# Editing a nanobody against SdhE

The target is the FAD assembly factor SdhE from a Rhodospirillaceae bacterium.

Target sequence: MPAPLDIRRRQVRFRCWHRGTREMDLLLGRFADEHLVDLTEEGLGQLEALLEAPDPQLYAWYSGREPVPATYDTFVMRLFKNFRFTPPQP

Starting nanobody, numbered sequentially rather than by an antibody scheme: EVQLQASGGGLVQAGGSLRLSCAASRSISSFLIMGWYRQAPGKQRELVASIFSDGLTNYPDSVKGRFAISRDNAENTVYLQMNSLKPEDTAVYYCNTIDRDGRRFWGQGTQVTVSS

Structure prediction before any mutation:
Amino acid sequence: MPAPLDIRRRQVRFRCWHRGTREMDLLLGRFADEHLVDLTEEGLGQLEALLEAPDPQLYAWYSGREPVPATYDTFVMRLFKNFRFTPPQP
Amino acid sequence: EVQLQASGGGLVQAGGSLRLSCAASRSISSFLIMGWYRQAPGKQRELVASIFSDGLTNYPDSVKGRFAISRDNAENTVYLQMNSLKPEDTAVYYCNTIDRDGRRFWGQGTQVTVSS
């Protein structure tokens, strides 16, 4: 049985805040805090899949340094690329 | 600084239709996303439809095929066409926008009541 949707949202939020670097924690964590309410169950699945990609790759897609592959060209990616984020100073 | 006015709610029999309107105090072309959310008593607010500035739409399975979001930039209005209404669609419906700076704005709610 799949986990209830509210449990999945909390798990995804935790994954977003615990990426292992300050910059990626803040980028993905703040994104989750703002936009999880905007995701359908399908959208939550898209985010779950996106979080399996390596963080350097996620940032390259987010920043536009690399094109987004068709596999990840989803509603969630649209939200993510439009999310305004100022990286923390070193 | 953005005002959203939702209207069009009411009482309708199951199987019926309603169209909700959300009029914006600014050009809706300046918004990144517009959406409709609903909240039934004792439940959390949930998304029922959203539309990006380029027209991409998104729906949860519970309303997919029955509800349609659309917009009219000339009228600064976003619509929710609700067809095949069910008693479980009974809720207060709210419109919402996110502008291009990431600022979120909520409208007043409009009550939708679907009788069996």
């Amino acid at each position: 049985m799949p986990a209830p949707l509210d449990i999945r949202r909390r798990q995804v939020r935790f994954r977003c805040w615990h990426r292992g670097t300050r910059e990626m924690d803040l980028l993905l964590g703040r994104f989750a805090d703002e936009h999880l309410v905007d995701l359908t169950e399908e959208g939550l699945g898209q985010l779950e899949a996106l979080l399996e990609a390596p963080d350097p790759q996620l940032y390259a897609w987010y920043s536009g340094r690399e094109p987004v592959p068709a596999t990840y060209d989803t509603f969630v990616m649209r939200l993510f690329k439009n999310f305004r984020f100022t990286p923390p100073q070193p | 600084e953005v005002q959203l006015q939702a209207s069009g709610g009411g009482l309708v029999q199951a199987g019926g239709s309603l169209r909700l309107s959300c009029a914006a105090s600014r050009s809706i072309s300046s918004f990144l996303i517009m959406g409709w959310y609903r909240q039934a008593p004792g439940k959390q607010r949930e998304l029922v439809a959203s539309i990006f500035s380029d027209g991409l739409t998104n729906y949860p399975d519970s309303v997919k095929g029955r509800f349609a979001i659309s917009r009219d930039n000339a009228e600064n209005t976003v619509y929710l066409q609700m067809n095949s209404l069910k008693p479980e669609d009974t809720a207060v419906y709210y419109c919402n926008t996110i502008d291009r700076d990431g600022r979120r704005f909520w409208g007043q709610g409009t009550q939708v009541t679907v009788s069996s």

All structures and binding outcomes here are computational predictions, not measurements.

## The binder's CDR loops and target Phe75

Q: In round 1, what do N58Q in CDR2 and R100Y in CDR3 do to the starting design?

A: The modelled interaction gets stronger, and this variant becomes the current lead. Binder Gln58 rests against target Phe75, as the shorter asparagine did. Binder Arg100 had a backbone hydrogen bond to target Arg84, whereas Tyr100 only grazes target Asn82. Binder Asp61 also ends up near the like-charged target Glu41. These contacts do not explain the gain, and neither edit can be credited alone.

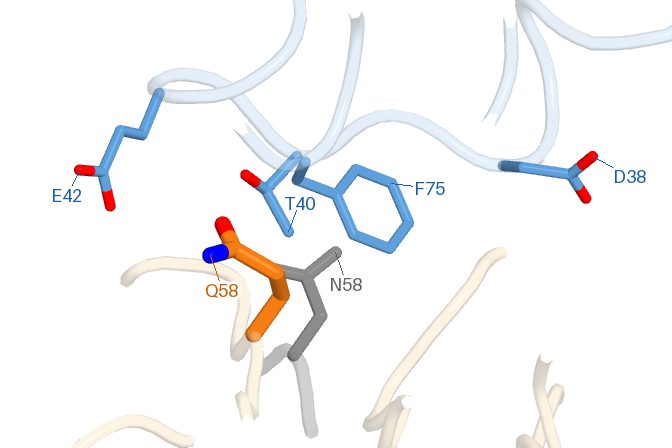
N58Q near target Asp38, Thr40 and Phe75, with the old side chain gray, the new one orange and target residues blue. In every panel, a dashed line is a polar contact in that particular model; the text follows the consensus of the predictions, so the two can differ.

Q: Round 2 makes I33Y in CDR1. How does it fare?

A: It is predicted to bind more tightly and becomes the current lead. Binder Ile33 lay against target Leu79, while Tyr33 reaches target Asp38 and Phe75. Binder Tyr37 also gains contact with target Val37. A large ring with a polar tip plausibly suits a spot bordered by both an aromatic and an acidic residue.

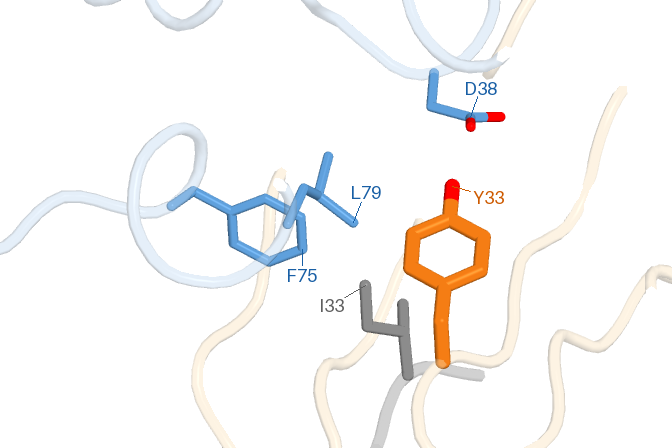
I33Y with target Asp38, Phe75 and Leu79.

Q: What happens in round 3, with F52Y and Q58L together in CDR2?

A: The variant is expected to be a much weaker binder, and the lead stays. In the lead, binder Phe52 sits against target Phe75, Arg78 and Leu79, and binder Gln58 against target Thr40 and Phe75. The variant cannot be placed reliably, so its contacts are unknown. An added hydroxyl may fit poorly in the largely greasy site around Phe52, but losing the Gln58 amide could also matter.

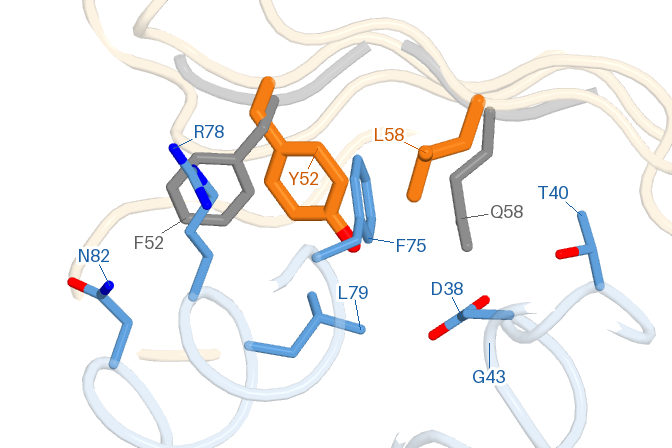
F52Y and Q58L laid onto the earlier design's pose, near target Thr40, Phe75, Arg78 and Leu79.

## CDR3, target Glu34 and the Arg84 loop

Q: Round 4 pairs T57S in CDR2 with D101Y in CDR3. What is the effect?

A: The pair is expected to hurt and is dropped. Binder position 57 makes no consistent target contact as either threonine or serine. Binder Asp101 formed a salt bridge with target Arg84, which the neutral Tyr101 merely brushes. Losing that charge pair is the likelier cause, though the edits are not separated.

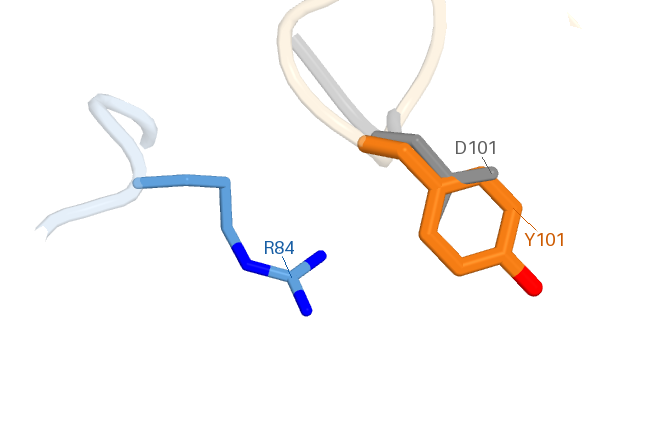
D101Y beside target Arg84.

Q: How do the CDR3 edits I98Q and Y100R fare in round 5?

A: The modelled interaction gets weaker, so neither is kept. Binder Ile98 skimmed target His35 and Asp38, and Gln98 instead hydrogen bonds to target Glu34. Binder position 100 is only marginally in contact with target Arg84 either way, although an arginine there brings like charges together. Binder Tyr37 loses target Val37, while Tyr33 gains a hydrogen bond and Lys64 a salt bridge, to target Asp38 and Glu42 respectively. Extra polar contacts do not guarantee a better prediction.

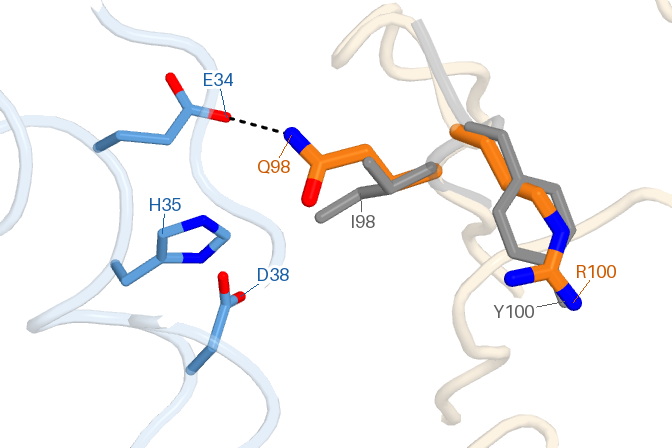
I98Q and Y100R, with target Glu34, His35 and Asp38.

## CDR2 and the helix carrying target Arg78

Q: What comes of F52L and Q58N, both in CDR2, in round 6?

A: This variant is predicted to bind more weakly and is set aside. Binder Leu52 keeps target Phe75 and Arg78 but misses Leu79, which the phenylalanine reached. Binder Asn58 meets target Thr40 and Phe75 just as glutamine did. Binder Asp54 and Leu56 no longer nestle against target Arg78, so CDR2 seems to sit less snugly on this helix.

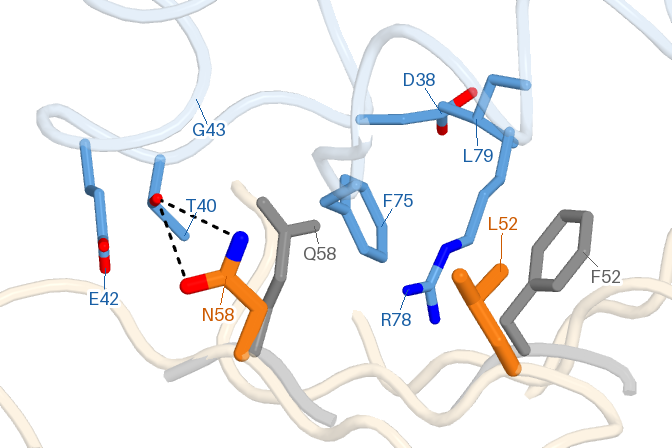
Q58N and F52L near target Thr40, Phe75, Arg78 and Leu79.

Q: Round 7 combines L56A in CDR2 with Y100F in CDR3. What follows?

A: The combination is expected to help and becomes the current lead. Binder Leu56 leaned on target Phe75 and Arg78, whereas the small Ala56 just grazes Arg78. Binder position 100 stays peripheral, its light contact shifting from target Arg84 to Asn82.

The gains lie elsewhere in CDR3. Binder Asp99 and Asp101 form backbone hydrogen bonds to target Asn82 and Arg84 respectively, and binder Arg104 hydrogen bonds to target His35. Binder Tyr33 loses target Phe75. Trimming side chains may let CDR3 settle better, but which edit is responsible is unclear.

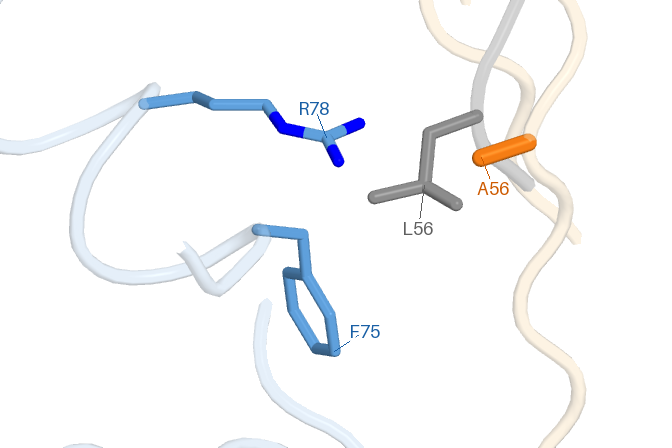
L56A with target Phe75 and Arg78.

Q: What do F52L and A56Y do to CDR2 in round 8?

A: The modelled interaction gets much weaker, and the lead is unchanged. Binder Leu52 lacks the phenylalanine's contact with target Leu79. Binder Tyr56 reaches much farther than alanine, lying against target Phe75 and hydrogen bonding to target Glu42. Meanwhile, the CDR3 backbone bonds to target Asn82 and Arg84 vanish, a loss the new contacts apparently cannot offset.

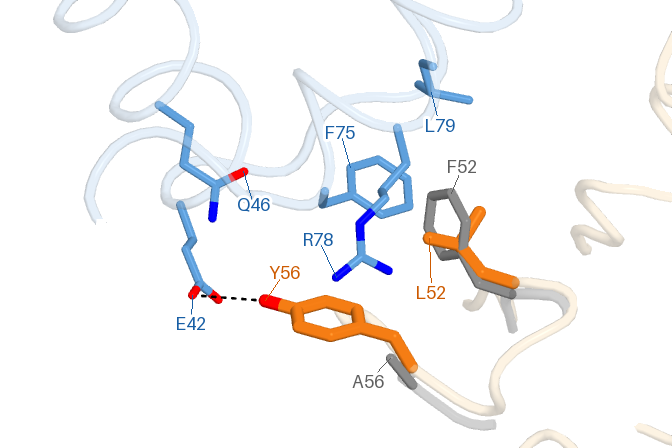
F52L and A56Y with target Glu42, Phe75, Arg78 and Leu79.

Q: In round 9, F52L comes with Y59S, also in CDR2. What results?

A: The design is expected to be a far weaker binder and is discarded. Binder position 59 only skims target Thr40, whether tyrosine or serine. Binder Leu52 again falls short of target Leu79, and binder Asp99 loses its backbone bond to target Asn82. The contacts point toward position 52, though Y59S could affect the nanobody's own structure.

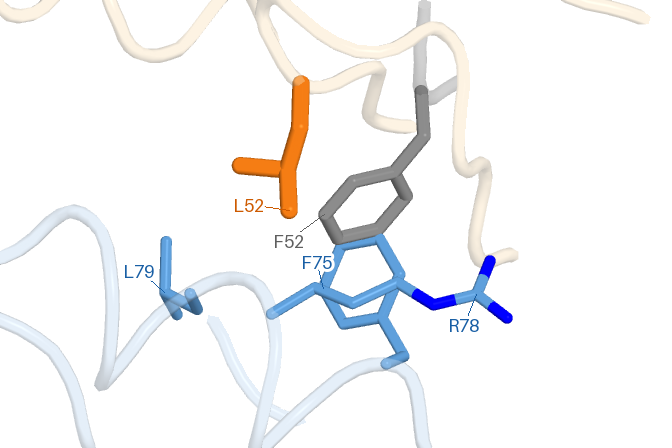
F52L against target Phe75, Arg78 and Leu79.

Q: Round 10 tries Y33I in CDR1 with A56Y in CDR2. How does that go?

A: Predicted binding is much weaker, so the lead stands. Binder residue 33, an isoleucine again, trades target Asp38 for Leu79, and binder Tyr56 rests on target Phe75. Binder Leu47 also loses target Asp38, and binder Arg104 its bond to target His35. This loosening around Asp38 fits the benefit of Tyr33 in round 2, although A56Y may contribute.

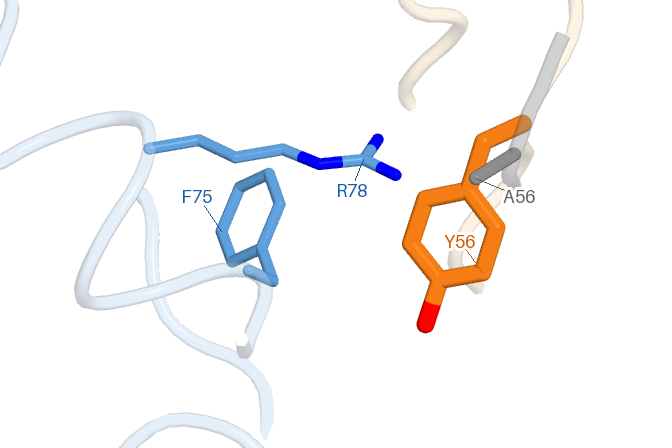
A56Y near target Phe75 and Arg78.

## The charged contacts of CDR2 and CDR3

Q: What does the single CDR3 edit D99F do in round 11?

A: It is expected to hurt and is not kept. Binder Phe99 retains the backbone hydrogen bond that Asp99 made to target Asn82, and its ring finds no new partner. However, binder Asp101 loses both its backbone bond and its salt bridge to target Arg84. Asp99 may therefore help shape the loop so that Asp101 can engage.

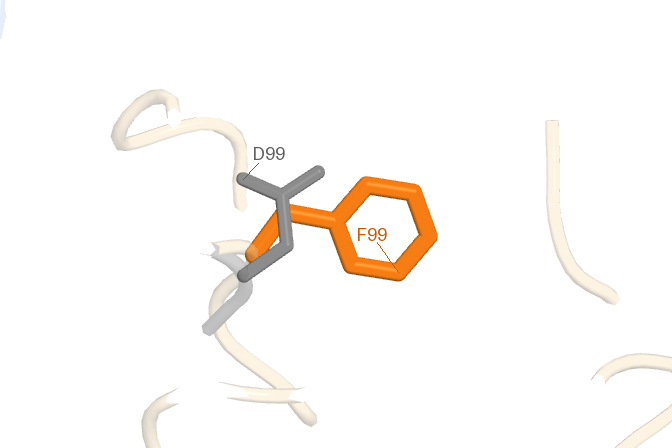
D99F, with no target residue close enough to be drawn.

Q: Round 12 makes D54S in CDR2 and R104F in CDR3. What is the outcome?

A: The modelled interaction becomes far weaker, and both edits are dropped. No dependable binding arrangement emerges. In the lead, binder Asp54 forms a salt bridge with target Arg78. Binder Arg104 forms salt bridges with target Glu34 and Asp38, and hydrogen bonds to His35 and the Glu34 backbone. Neutral replacements cannot supply these charge pairs, which probably explains the drop, though each edit's share is unknown.

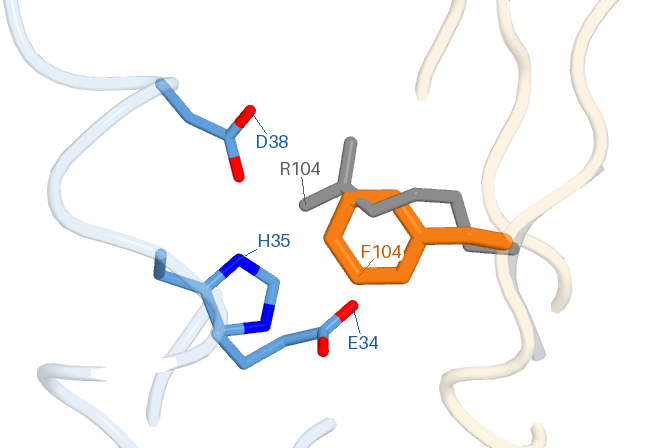
R104F laid onto the earlier design's pose, with target Glu34, His35 and Asp38.

Q: And F52Y in CDR2 with R104N in CDR3, in round 13?

A: This variant is predicted to bind much more weakly, and the lead holds. Its position on the target is too uncertain to read contacts from. Asparagine is shorter than binder Arg104 and uncharged, so it cannot form salt bridges with target Glu34 and Asp38. Binder Tyr52 adds a polar group to the ring that lay against target Phe75, Arg78 and Leu79. Either change might be enough.

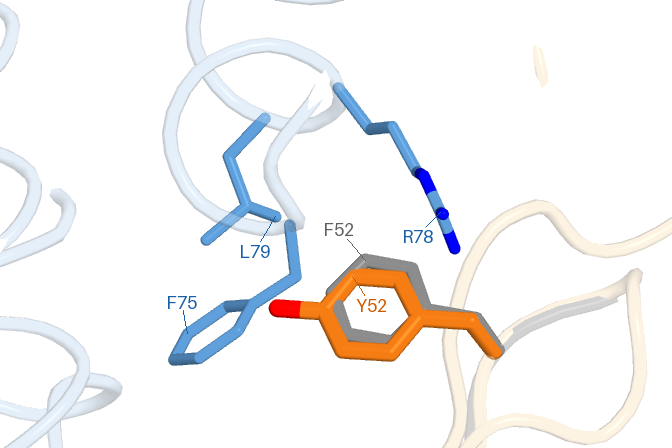
F52Y laid onto the earlier design's pose, with target Phe75, Arg78 and Leu79.

## The target surface from Phe75 to Arg84

Q: In round 14, what do F52L in CDR2 and G102V in CDR3 bring?

A: They are expected to hurt badly and are not carried forward. Binder Gly102 only brushed target Asn82, while Val102 presses against target Glu34, Phe83 and Arg84. Binder Gln58 gains hydrogen bonds to the backbone of target Asp38 and Thr40. Yet binder Leu52 misses target Leu79, and binder Tyr37, Leu47 and Asp99 lose contacts with target Val37, Asp38 and Asn82 respectively. The nanobody seems to shift rather than simply add contacts.

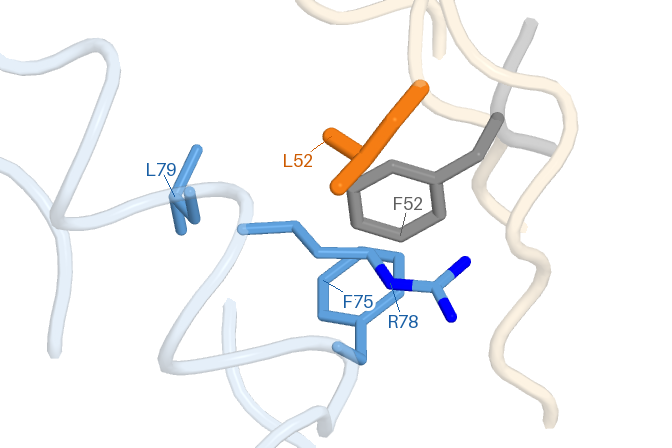
F52L beside target Phe75, Arg78 and Leu79.

Q: Round 15 makes A56Y in CDR2 by itself. What does it show?

A: The variant is expected to be a weaker binder, so Ala56 stays. Binder Tyr56 lies against target Phe75, where alanine only skimmed Arg78, but binder Asp101 loses its salt bridge with target Arg84. The ring may tilt the nanobody at the expense of CDR3. The drop is smaller than in rounds 8 and 10, suggesting that F52L and Y33I each added a cost there.

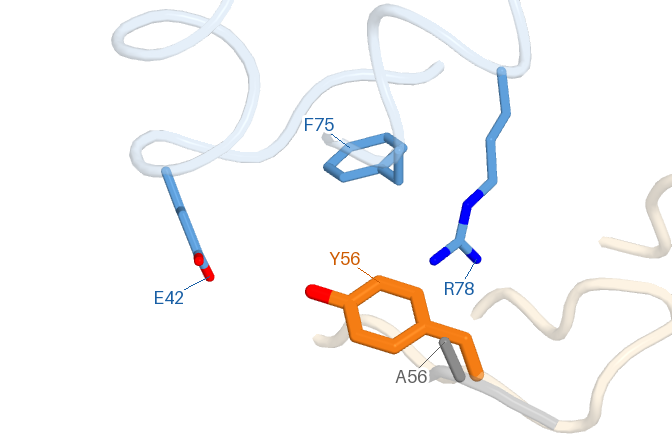
A56Y with target Glu42, Phe75 and Arg78.

Q: What does F52L in CDR2 do alone, in round 16?

A: The modelled interaction gets much weaker, so Phe52 stays. Binder Leu52 holds target Phe75 and Arg78 but not Leu79. Binder Tyr33 regains target Phe75, while CDR3 loses its hydrogen bonds to target His35, Asn82 and Arg84. The broad, flat phenylalanine ring seems to seat the whole nanobody in a way leucine cannot. This edit could by itself account for the large drops in rounds 8, 9 and 14.

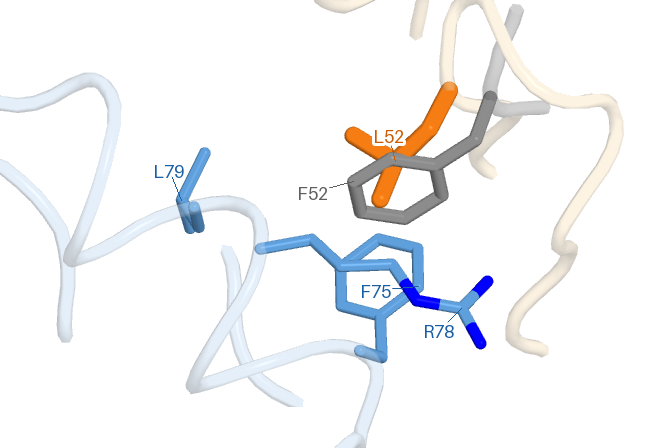
F52L with target Phe75, Arg78 and Leu79.

Q: Round 17 changes CDR3 with D99Y and D101P. How does it respond?

A: Binding is predicted to be far weaker, and the lead remains. Binder Tyr99 has no lasting target contact, so the backbone bond to target Asn82 is gone. Binder Pro101 rests against target Arg84 without the aspartate's salt bridge or backbone bond. Proline has neither a charge nor a backbone NH, and it restricts loop shape. Binder Arg104 also loses target His35, suggesting a wider disturbance of CDR3.

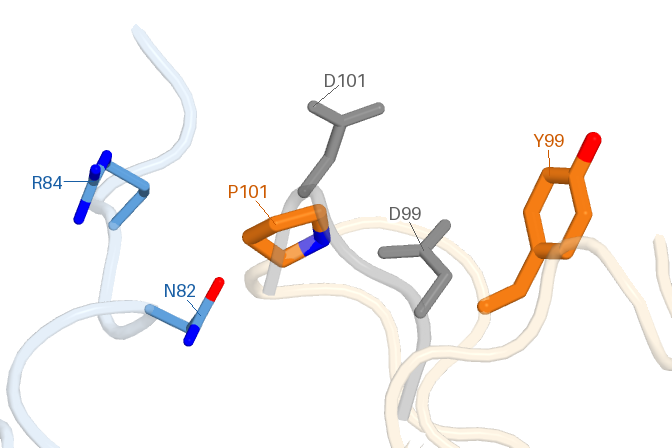
D101P and D99Y with target Asn82 and Arg84.

Q: What about F52H in CDR2 and D101W in CDR3, in round 18?

A: The pair is expected to hurt greatly and is dropped. Binder His52, smaller and more polar than phenylalanine, keeps target Phe75 and Arg78 but loses Leu79. Binder Trp101 only grazes target Asn82 and Arg84, giving up the aspartate's salt bridge and backbone bond. Both losses echo earlier rounds, and both probably contribute.

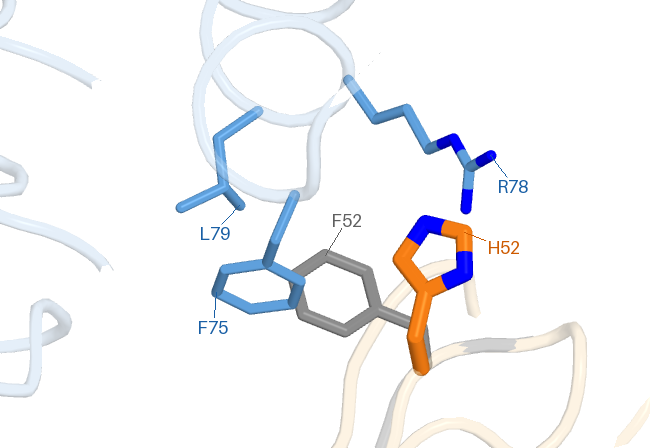
F52H with target Phe75, Arg78 and Leu79.

## What SdhE wants from a binder

The best design is the round 7 lead, which carries I33Y, L56A, N58Q and R100F relative to the start. It is predicted to bind much more tightly than the starting nanobody, with a confidently modelled interface.

Its sequence: EVQLQASGGGLVQAGGSLRLSCAASRSISSFLYMGWYRQAPGKQRELVASIFSDGATQYPDSVKGRFAISRDNAENTVYLQMNSLKPEDTAVYYCNTIDFDGRRFWGQGTQVTVSS

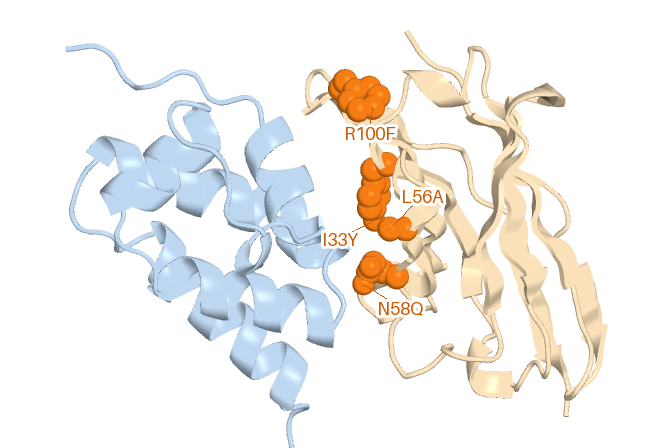
The whole final complex, with the target pale blue, the binder pale orange and side chains that differ from the start as orange spheres.

The predictions favor phenylalanine at binder position 52, spanning target Phe75, Arg78 and Leu79. They also favor tyrosine at binder position 33, which joins the framework residues Tyr37 and Leu47 around target Asp38. Alanine is preferred to tyrosine at position 56. Binder Gln58 and Phe100 belong to the best design, but their individual value is unresolved.

Around this core, the predictions favor complementary charges: binder Asp54 for target Arg78, binder Asp101 for target Arg84, and binder Arg104 for target Glu34 and Asp38. These three were only replaced alongside other edits, so their separate contributions are inferred. Binder Asp99 appears to support the CDR3 backbone bonds to target Asn82 and Arg84.

The predictions argue against leucine at binder position 52, and less directly against tyrosine or histidine there. They also disfavor aromatic rings at position 99, removing the paired charges, and bulky additions that gain a local contact while loosening CDR3.